A nanobody against a Fibrobacter acyl-ACP thioesterase

The starting design is a nanobody modelled with all three binding loops against its target, an acyl-ACP thioesterase from an unclassified Fibrobacter. Every structure and binding outcome described here comes from computational prediction, not from measurement.

Target sequence: MEQGITTKDFEIRFSDCDHHSRLKLSNLFLFMEETAIADAEANGFGLWKMMKAGYTTVITRIKIRILHQPVWGEKISISTWAKDFYKDKVVLKDYSIVDSQGHSIAQATSSWLLVNMKTGKSENPANSPYPIPLFAGKNALPEMMDILSPEIEPRVLRTEQAHYSDLDMNNHVNHCRYVDWVMDSLDADEVKSRRIRSIQMNFISQVPLGGNVAIVRFKNTNHHAYIFGMNEDDMQAAQTAGGLLATGNAQPPRCHFQARIGFAD

Starting binder sequence: QVQLVETGGGLVQAGGSLRLSCATSGFLFSFLVVGWYRQAPGKERELVASILNPLSIYYADSVKGRFTISRDNAKNTISLEMNSLKPDDTAVYYCNINNIEDPRLNNWGQGTQVTVSS

A model of the two together, with the target as the first chain:
């Protein structure tokens, strides 16, 4: 076991699976979140210790490449580590997900900001009050996570409302719950017949209890689906003003999350 | 692009309470640290409290236990409840928003006067 690399083991339980006996992708994100929390605790930069020093961290983006979606009864191991302090600003944490025989199931990368609560600004991760171990050159997924800007006008699919069960300890919708909303936006053939190769999630703003989110989908390319969560009230105001993207001098609709689903051939 | 307007200041006796409110004209995002700062005459502006989310709240030692910061993203408001006020709390209070992804994007309100008489 490499020093400073945290690994957690998970058995895929009946309750973790969708109606096809596959691990729900939102639960895969939850397992990665739990592993990242365990890593911070094990390495001495856990939430409460950091907050006592006036610091916190926030996840801003995550991208996963999926080779195999686990099924009920499989055992998986998730390892995570910080691979880079990108431009002295962003902590890049990678994830390696393997089966019980060590074969790769998935690879992921995530971006985090270290926040100095005393200044209200992001901090160079090298200046963290508690060192964040860095494993330079150890990449699980070396891909970049850009802001998503599809040029095609979106179609509003539905409105989701944040309910009690959607909230986490931050008293806002858990970011892994957005993955459920994204998966609910795919066509039946996309879920049943096409394999999901990748998911990128960009987290933009919080959704409080009772918040309404317009789920919008941009016209697919052959291999990608773009699904954004937009503030419903802002979307209504934009439509009254003459169209979803016709804002003129008005503020654009608030975005809560952006998702890109990549399909395999 | 975000405008901030503070209200709720005034004159109060030592031991009293005030509630400051900051209305914002723009969005309150998850990645905006919002805070209250104060500046007494002849002194530098100092942090009073800041909040990113309910688990990430910071208070200056001088106000810990007496002041409570909160934010309501649905109403685009930031509040500071001040209890057990002391003459040393006399200052102009400013609300502030920082974008943690781009620290050059920083917005301040005009300030509200709080005066605590002995």
């Amino acid at each position: 076991m490499e020093q400073g690399i945290t690994t957690k083991d998970f058995e895929i339980r009946f309750s973790d699976c969708d109606h096809h006996s596959r691990l729900k992708l939102s639960n895969l994100f939850l397992f990665m979140e739990e592993t990242a929390i365990a890593d911070a605790e094990a390495n001495g930069f856990g939430l409460w210790k950091m907050m006592k020093a006036g610091y916190t961290t926030v996840i801003t983006r995550i991208k996963i490449r999926i080779l195999h979606q686990p099924v009920w009864g499989e055992k998986i191991s998730i390892s995570t580590w910080a691979k880079d302090f990108y431009k002295d600003k962003v902590v890049l944490k990678d994830y390696s997900i393997v089966d019980s025989q060590g074969h790769s199931i998935a690879q992921a990368t995530s971006s985090w900001l270290l926040v100095n609560m005393k200044t209200g600004k992001s901090e160079n991760p090298a200046n963290s009050p508690y060192p964040i171990p860095l494993f330079a050159g150890k990449n699980a997924l070396p891909e970049m996570m850009d802001i998503l800007s599809p040029e095609i006008e979106p179609r509003v699919l539905r409105t989701e409302q944040a309910h009690y069960s959607d909230l986490d300890m931050n008293n806002h919708v858990n970011h892994c719950r957005y993955v459920d909303w994204v998966m609910d936006s795919l066509d039946a053939d996309e879920v049943k017949s096409r394999r999901i190769r990748s998911i990128q999630m960009n987290f933009i703003s919080q959704v409080p209890l009772g918040g309404n989110v317009a789920i919008v989908r941009f016209k697919n390319t052959n291999h990608h689906a773009y699904i954004f969560g937009m503030n419903e009230d802002d979307m209504q105001a934009a439509q009254t003003a003459g169209g979803l993207l016709a804002t003129g001098n008005a503020q654009p609709p608030r975005c809560h999350f952006q998702a890109r689903i990549g399909f395999a051939d | 692009q975000v405008q901030l307007v503070e209200t709720g200041g005034g004159l109060v006796q030592a031991g009293g309470s005030l509630r400051l409110s900051c209305a914002t004209s723009g969005f309150l995002f998850s990645f905006l640290v919002v805070g209250w700062y104060r500046q007494a005459p002849g002194k530098e502006r100092e942090l009073v409290a800041s909040i990113l989310n309910p688990l990430s709240i910071y208070y200056a030692d001088s106000v810990k236990g007496r002041f409570t910061i909160s934010r309501d993203n649905a109403k685009n408001t930031i509040s500071l409840e001040m209890n057990s006020l002391k003459p040393d709390d006399t200052a102009v209070y400013y609300c502030n928003i920082n974008n943690i992804e781009d620290p050059r994007l920083n917005n301040w309100g005009q300030g509200t006067q709080v005066t605590v008489s002995s």

Residues are numbered sequentially along each chain, without an antibody numbering scheme. In CDR1, the binder's Phe31 lies against target Val58, Thr60, Phe203 and Ile204. In CDR2, Leu52 and Tyr58 meet target Met117, while Leu55 reaches target Trp48 and Met169. In CDR3, Ile100 rests on target Leu113 and Val115. Each trial edits the parent sequence, meaning the best design so far, and is compared with it.

Is the variant with valine 33 to histidine and tyrosine 58 to glycine predicted to be the better binder? No, it is predicted to be far worse, and the parent sequence stays. Before the edits, binder Val33 in CDR1 touches target Gly120, and Tyr58 covers target Gly54, Met117 and Lys118. Afterwards the model cannot place the binder reliably. Histidine may crowd the target backbone, and glycine gives up an entire aromatic ring, but the trial cannot apportion the blame.

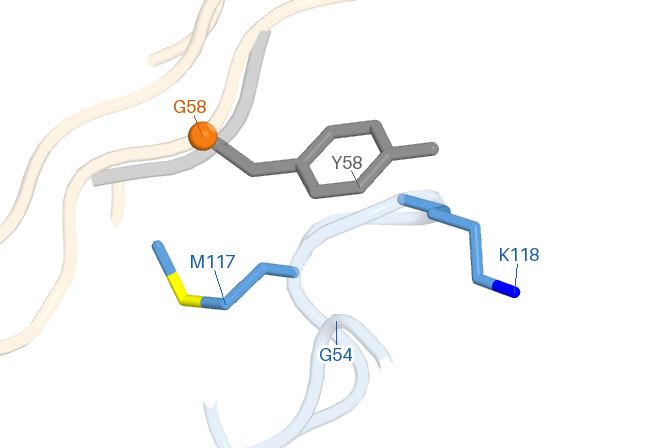
Tyrosine 58 to glycine, laid onto the parent's pose near target Gly54, Met117 and Lys118, with the old side chain gray, the new residue orange and the target blue. Throughout, dashed lines are the polar contacts of just the one model drawn; a bond that most other predictions lack is treated as absent in the text.

Does asparagine 98 to aspartate strengthen the binder's hold on the target? No, predicted binding gets much weaker, and the edit is dropped. Asn98, in the binder's CDR3, sits against target Gly120, whereas the aspartate variant has no dependable pose. The two side chains are similar in shape, but aspartate is negatively charged and cannot donate a hydrogen bond, which may suit the nearby backbone carbonyls poorly.

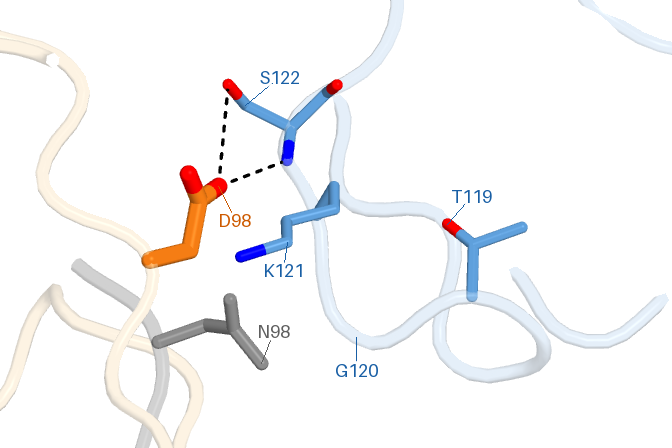
Asparagine 98 to aspartate, beside target Thr119, Gly120, Lys121 and Ser122.

True or false: proline 103 to asparagine changes binding very little. False; predicted binding improves, and the variant becomes the parent sequence. In the binder's CDR3, Pro103 only leans on target Lys121. Asparagine keeps that contact and hydrogen-bonds to both the backbone and side chain of target Ser122. Binder Asn98 also gains a hydrogen bond to the backbone of target Gly120. A polar side chain probably helps by pairing with groups that proline leaves unused.

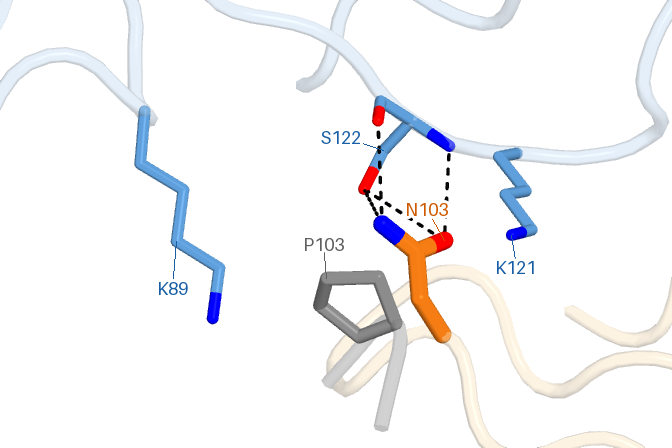
Proline 103 to asparagine, with target Lys89, Lys121 and Ser122.

Would you expect serine 56 to alanine to destabilise the complex? No, predicted stability stays about the same, and the parent sequence is retained. Binder Ser56, in CDR2, touches target Met51, Thr56 and Met117 and hydrogen-bonds to Thr56. Alanine loses that bond and the Met51 contact but still fits against the other two residues. The hydroxyl seems dispensable, perhaps because its bond barely repays the cost of shedding water.

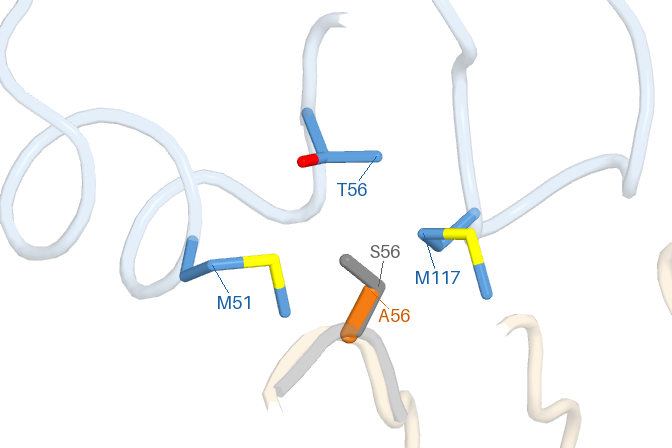
Serine 56 to alanine, among target Met51, Thr56 and Met117.

With phenylalanine 29 to tyrosine, does the binder become less sticky toward the target? No, it is predicted to be stickier, and the edit is carried forward. In the binder's CDR1, Phe29 lies against target Arg254, while the tyrosine only grazes target Ser205. Elsewhere, binder Tyr58 regains a contact with target Gly54 and Ile100 reaches target Val58, though Ser56 leaves target Met51. The contacts at position 29 itself do not explain the gain.

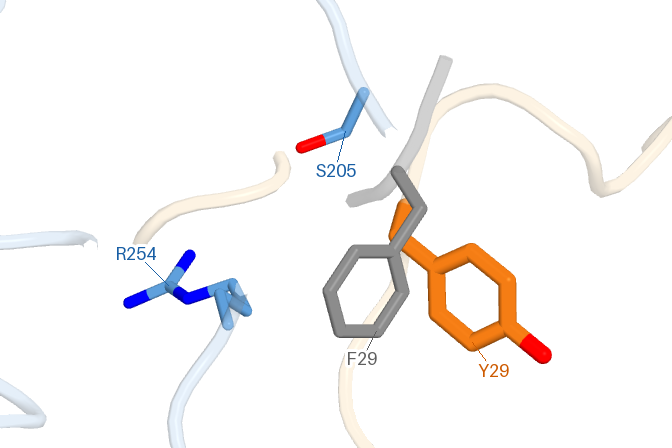
Phenylalanine 29 to tyrosine, near target Ser205 and Arg254.

Do serine 30 to glycine and serine 56 to alanine together make the binder less effective? No, it is predicted to be more effective, and both edits enter the parent sequence. Binder Ser30, in CDR1, rests on target Ser205 and Gln206, whereas glycine just brushes target Ile204 and Ser205. The neighbouring binder Tyr29 now settles against Ile204, and framework Asn73 meets target Pro208. Ala56 again gives up the hydrogen bond to target Thr56 while staying in contact. Since alanine alone made little difference in an earlier parent, glycine is the likelier contributor, perhaps by letting the loop relax, although it is not tested separately.

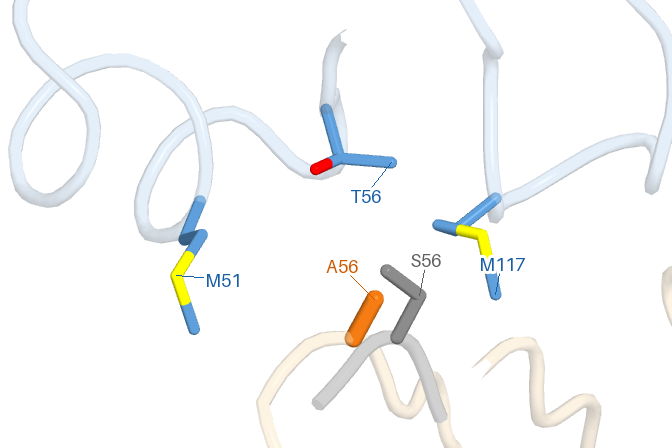
Serine 56 to alanine, shown with target Met51, Thr56 and Met117.

Is the leucine 52 to aspartate variant predicted to be the better binder? No, it is predicted to be far worse and is discarded. Binder Leu52, in CDR2, makes a hydrophobic contact with target Met117. With aspartate, no reliable binding pose emerges. A short, charged side chain is probably a poor partner for methionine and costly to take out of water.

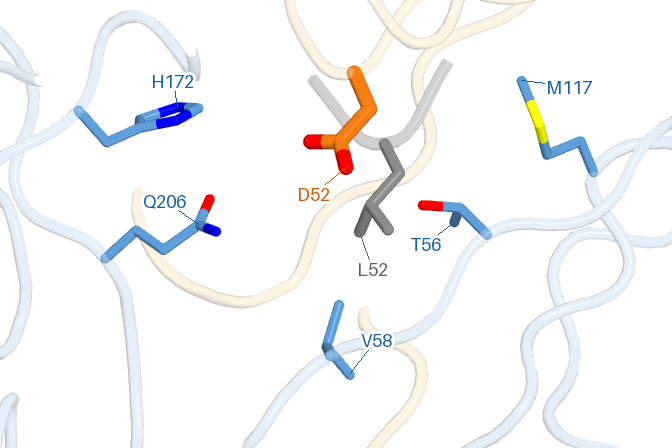
Leucine 52 to aspartate, with target Thr56, Val58, Met117, His172 and Gln206.

Does leucine 52 to glycine tighten the binder's grip? No, predicted binding is much weaker, so leucine stays. Where binder Leu52 presses on target Met117, glycine makes only glancing contact with that residue and target His172. Glycine introduces no charge, so charge alone is unlikely to be the problem at this position. The site appears to need the nonpolar bulk that both replacements remove.

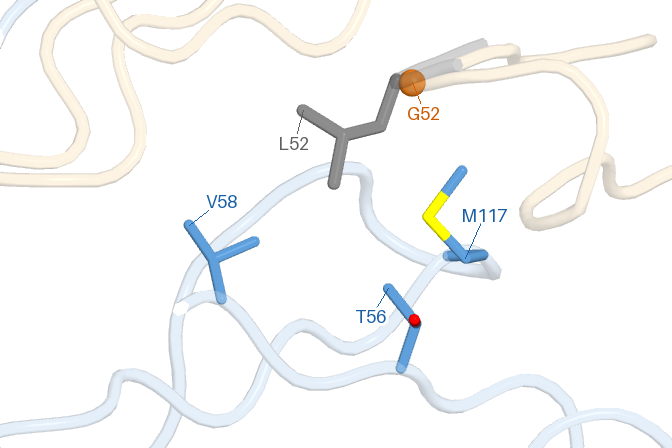
Leucine 52 to glycine, near target Thr56, Val58 and Met117.

True or false: proline 54 to glutamine with glutamate 101 to tryptophan changes binding very little. True, according to the prediction, and neither edit is kept. In the binder's CDR2, Gln54 preserves proline's contacts with target Asn170 and Asn171 and adds a hydrogen bond to the backbone of target Met169. In CDR3, Glu101 touches target Leu113 and bonds through its backbone to target Lys89. Tryptophan trades these for contact with target Thr60 and Ile204, including a hydrogen bond to the Ile204 backbone. Binder Asn98 meanwhile loses its bond to target Gly120. Gains and losses may cancel, or both edits may be neutral.

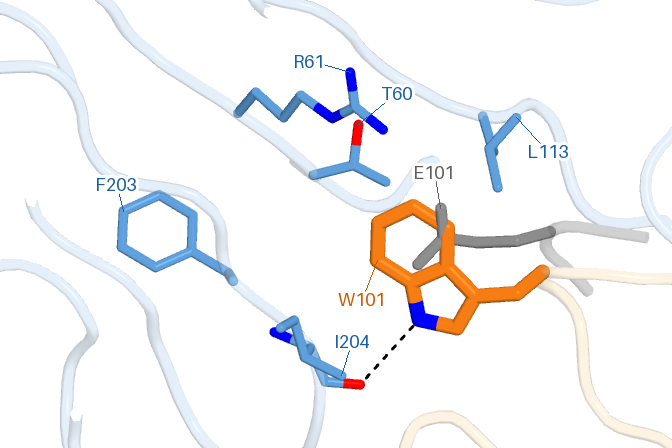
Glutamate 101 to tryptophan, with target Thr60, Arg61, Leu113, Phe203 and Ile204.

Would you expect leucine 52 to tyrosine to destabilise the complex? Yes, the complex is predicted to be less stable, and the parent sequence stands. Binder Tyr52 keeps leucine's contact with target Met117, extends to target Val58 and hydrogen-bonds to target Gln206. These additions do not account for the decline. The penalty is milder than with aspartate or glycine, suggesting that the ring supplies useful nonpolar bulk but fits less comfortably than leucine.

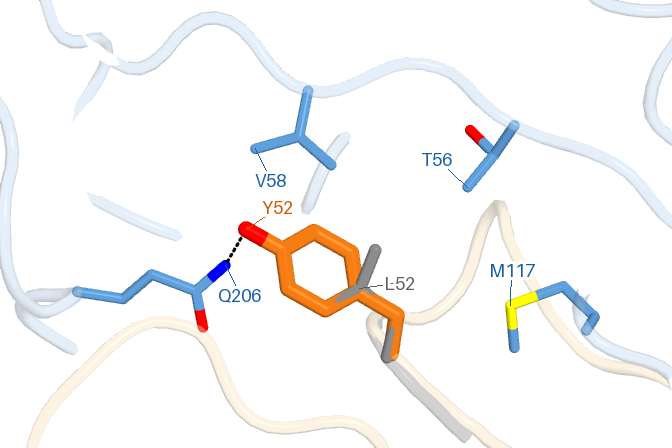
Leucine 52 to tyrosine, among target Thr56, Val58, Met117 and Gln206.

With glycine 30 to asparagine, does the binder become less sticky? Yes, it is predicted to be less sticky, and glycine is retained. Binder Asn30 rests firmly on target Ile204 and Ser205, which glycine only skims, but Tyr29 loses its contact with Ile204. Together with the earlier serine, this suggests that a side chain here interferes with how CDR1 settles, through either crowding or reduced backbone freedom.

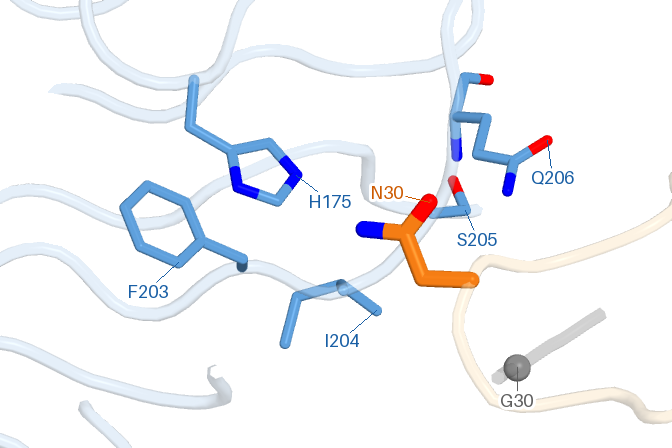
Glycine 30 to asparagine, with the old binder laid onto the new pose near target Phe203, Ile204, Ser205 and Gln206.

Does asparagine 98 to arginine render the binder less effective? No, it is predicted to be more effective, and this becomes the parent sequence. Binder Asn98 hydrogen-bonds to the backbone of target Gly120. Arginine lies against Gly120 and bonds to the backbone of target Thr119 instead. Binder Asn99 and Ile100 gain contacts with target Lys121, and the Leu28 backbone bonds to target Arg254, although a few contacts elsewhere lapse. Asparagine and arginine can both donate hydrogen bonds, while aspartate cannot. That pattern suggests backbone pairing matters more here than attraction to the target's nearby lysines.

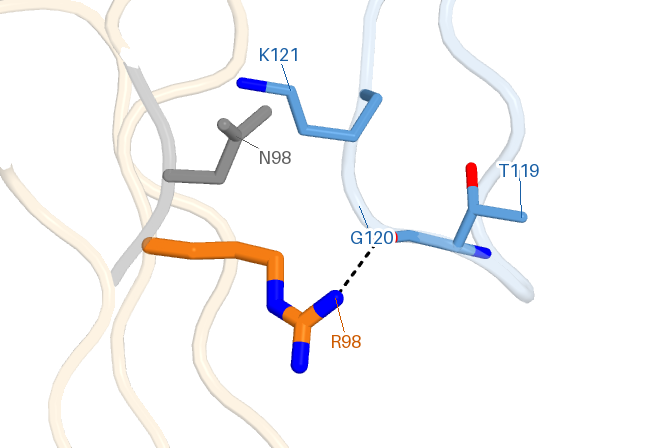
Asparagine 98 to arginine, beside target Thr119, Gly120 and Lys121.

Is the variant with phenylalanine 27 to leucine and asparagine 99 to glutamine predicted to bind better? No, it is predicted to be far worse, and both edits are rejected. In the binder's CDR1, Phe27 lies against target Gln251 and Arg254, which the smaller leucine scarcely reaches. In CDR3, the Asn99 backbone bonds to target Lys121, while glutamine makes no lasting contact. Binder Ile100 and Asn103 also lose hydrogen bonds to target Ser122 and Lys121 respectively, and binder Arg98 sits near the like charge of Lys121. Both loops seem disturbed, so neither edit can be singled out.

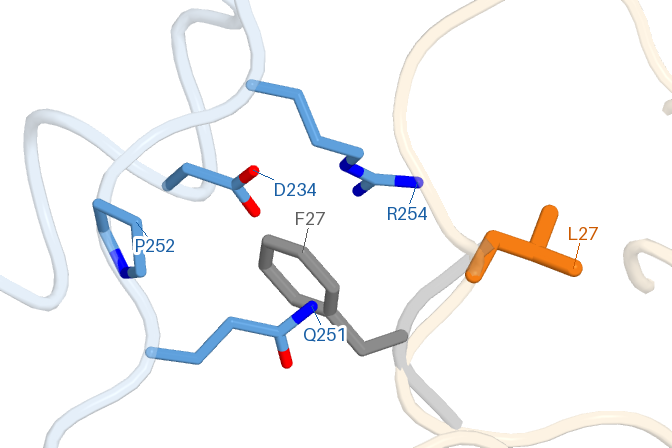
Phenylalanine 27 to leucine, with target Asp234, Gln251, Pro252 and Arg254.

Does leucine 105 to serine strengthen the binder's hold? No, predicted binding weakens, and leucine remains. Neither side chain at this CDR3 position touches the target consistently. With serine, however, binder Asn99 and Ile100 lose their contacts with target Lys121, Arg98 comes close to that positive charge, and Leu28 loses its bond to target Arg254. The effect is probably indirect, with leucine helping to support the loop's shape.

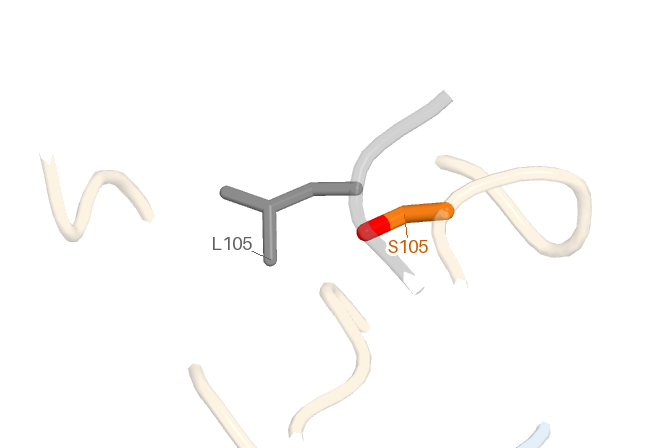
Leucine 105 to serine, with the old binder laid onto the new pose and no target residue close enough to be drawn.

The best design overall is the one produced by asparagine 98 to arginine. It also carries phenylalanine 29 to tyrosine, serine 30 to glycine, serine 56 to alanine and proline 103 to asparagine. It is predicted to bind far better than the starting design, and its interface is modelled with confidence.

Final binder sequence: QVQLVETGGGLVQAGGSLRLSCATSGFLYGFLVVGWYRQAPGKERELVASILNPLAIYYADSVKGRFTISRDNAKNTISLEMNSLKPDDTAVYYCNIRNIEDNRLNNWGQGTQVTVSS

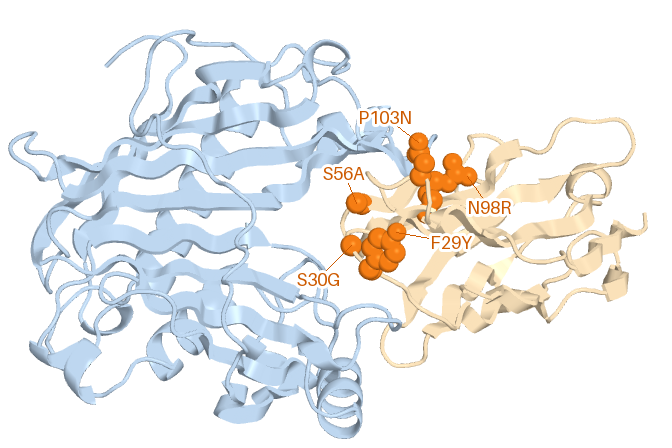
The whole final complex, with the target pale blue, the binder pale orange and the side chains that differ from the start as orange spheres.

For this target, the predictions favor a hydrophobic cover over its Met117 and polar pairing along its stretch from Thr119 to Ser122. On the binder, that means a medium-sized nonpolar leucine at 52 and hydrogen-bond donors in CDR3, arginine at 98 and asparagine at 103. Binder Phe31, Leu55 and Ile100 supply further hydrophobic contacts in the model, though none is varied. CDR1 fares best with tyrosine at 29 and glycine at 30, while either small residue serves at 56.

The predictions disfavor aspartate at binder positions 52 and 98, glycine or tyrosine at 52, asparagine at 30 and serine at 105. They also suggest preserving binder Val33, Tyr58, Phe27 and Asn99, with the caution that these are changed only in pairs. Extra contacts alone do not ensure better predicted binding, and a residue that makes no steady contact with the target can still matter.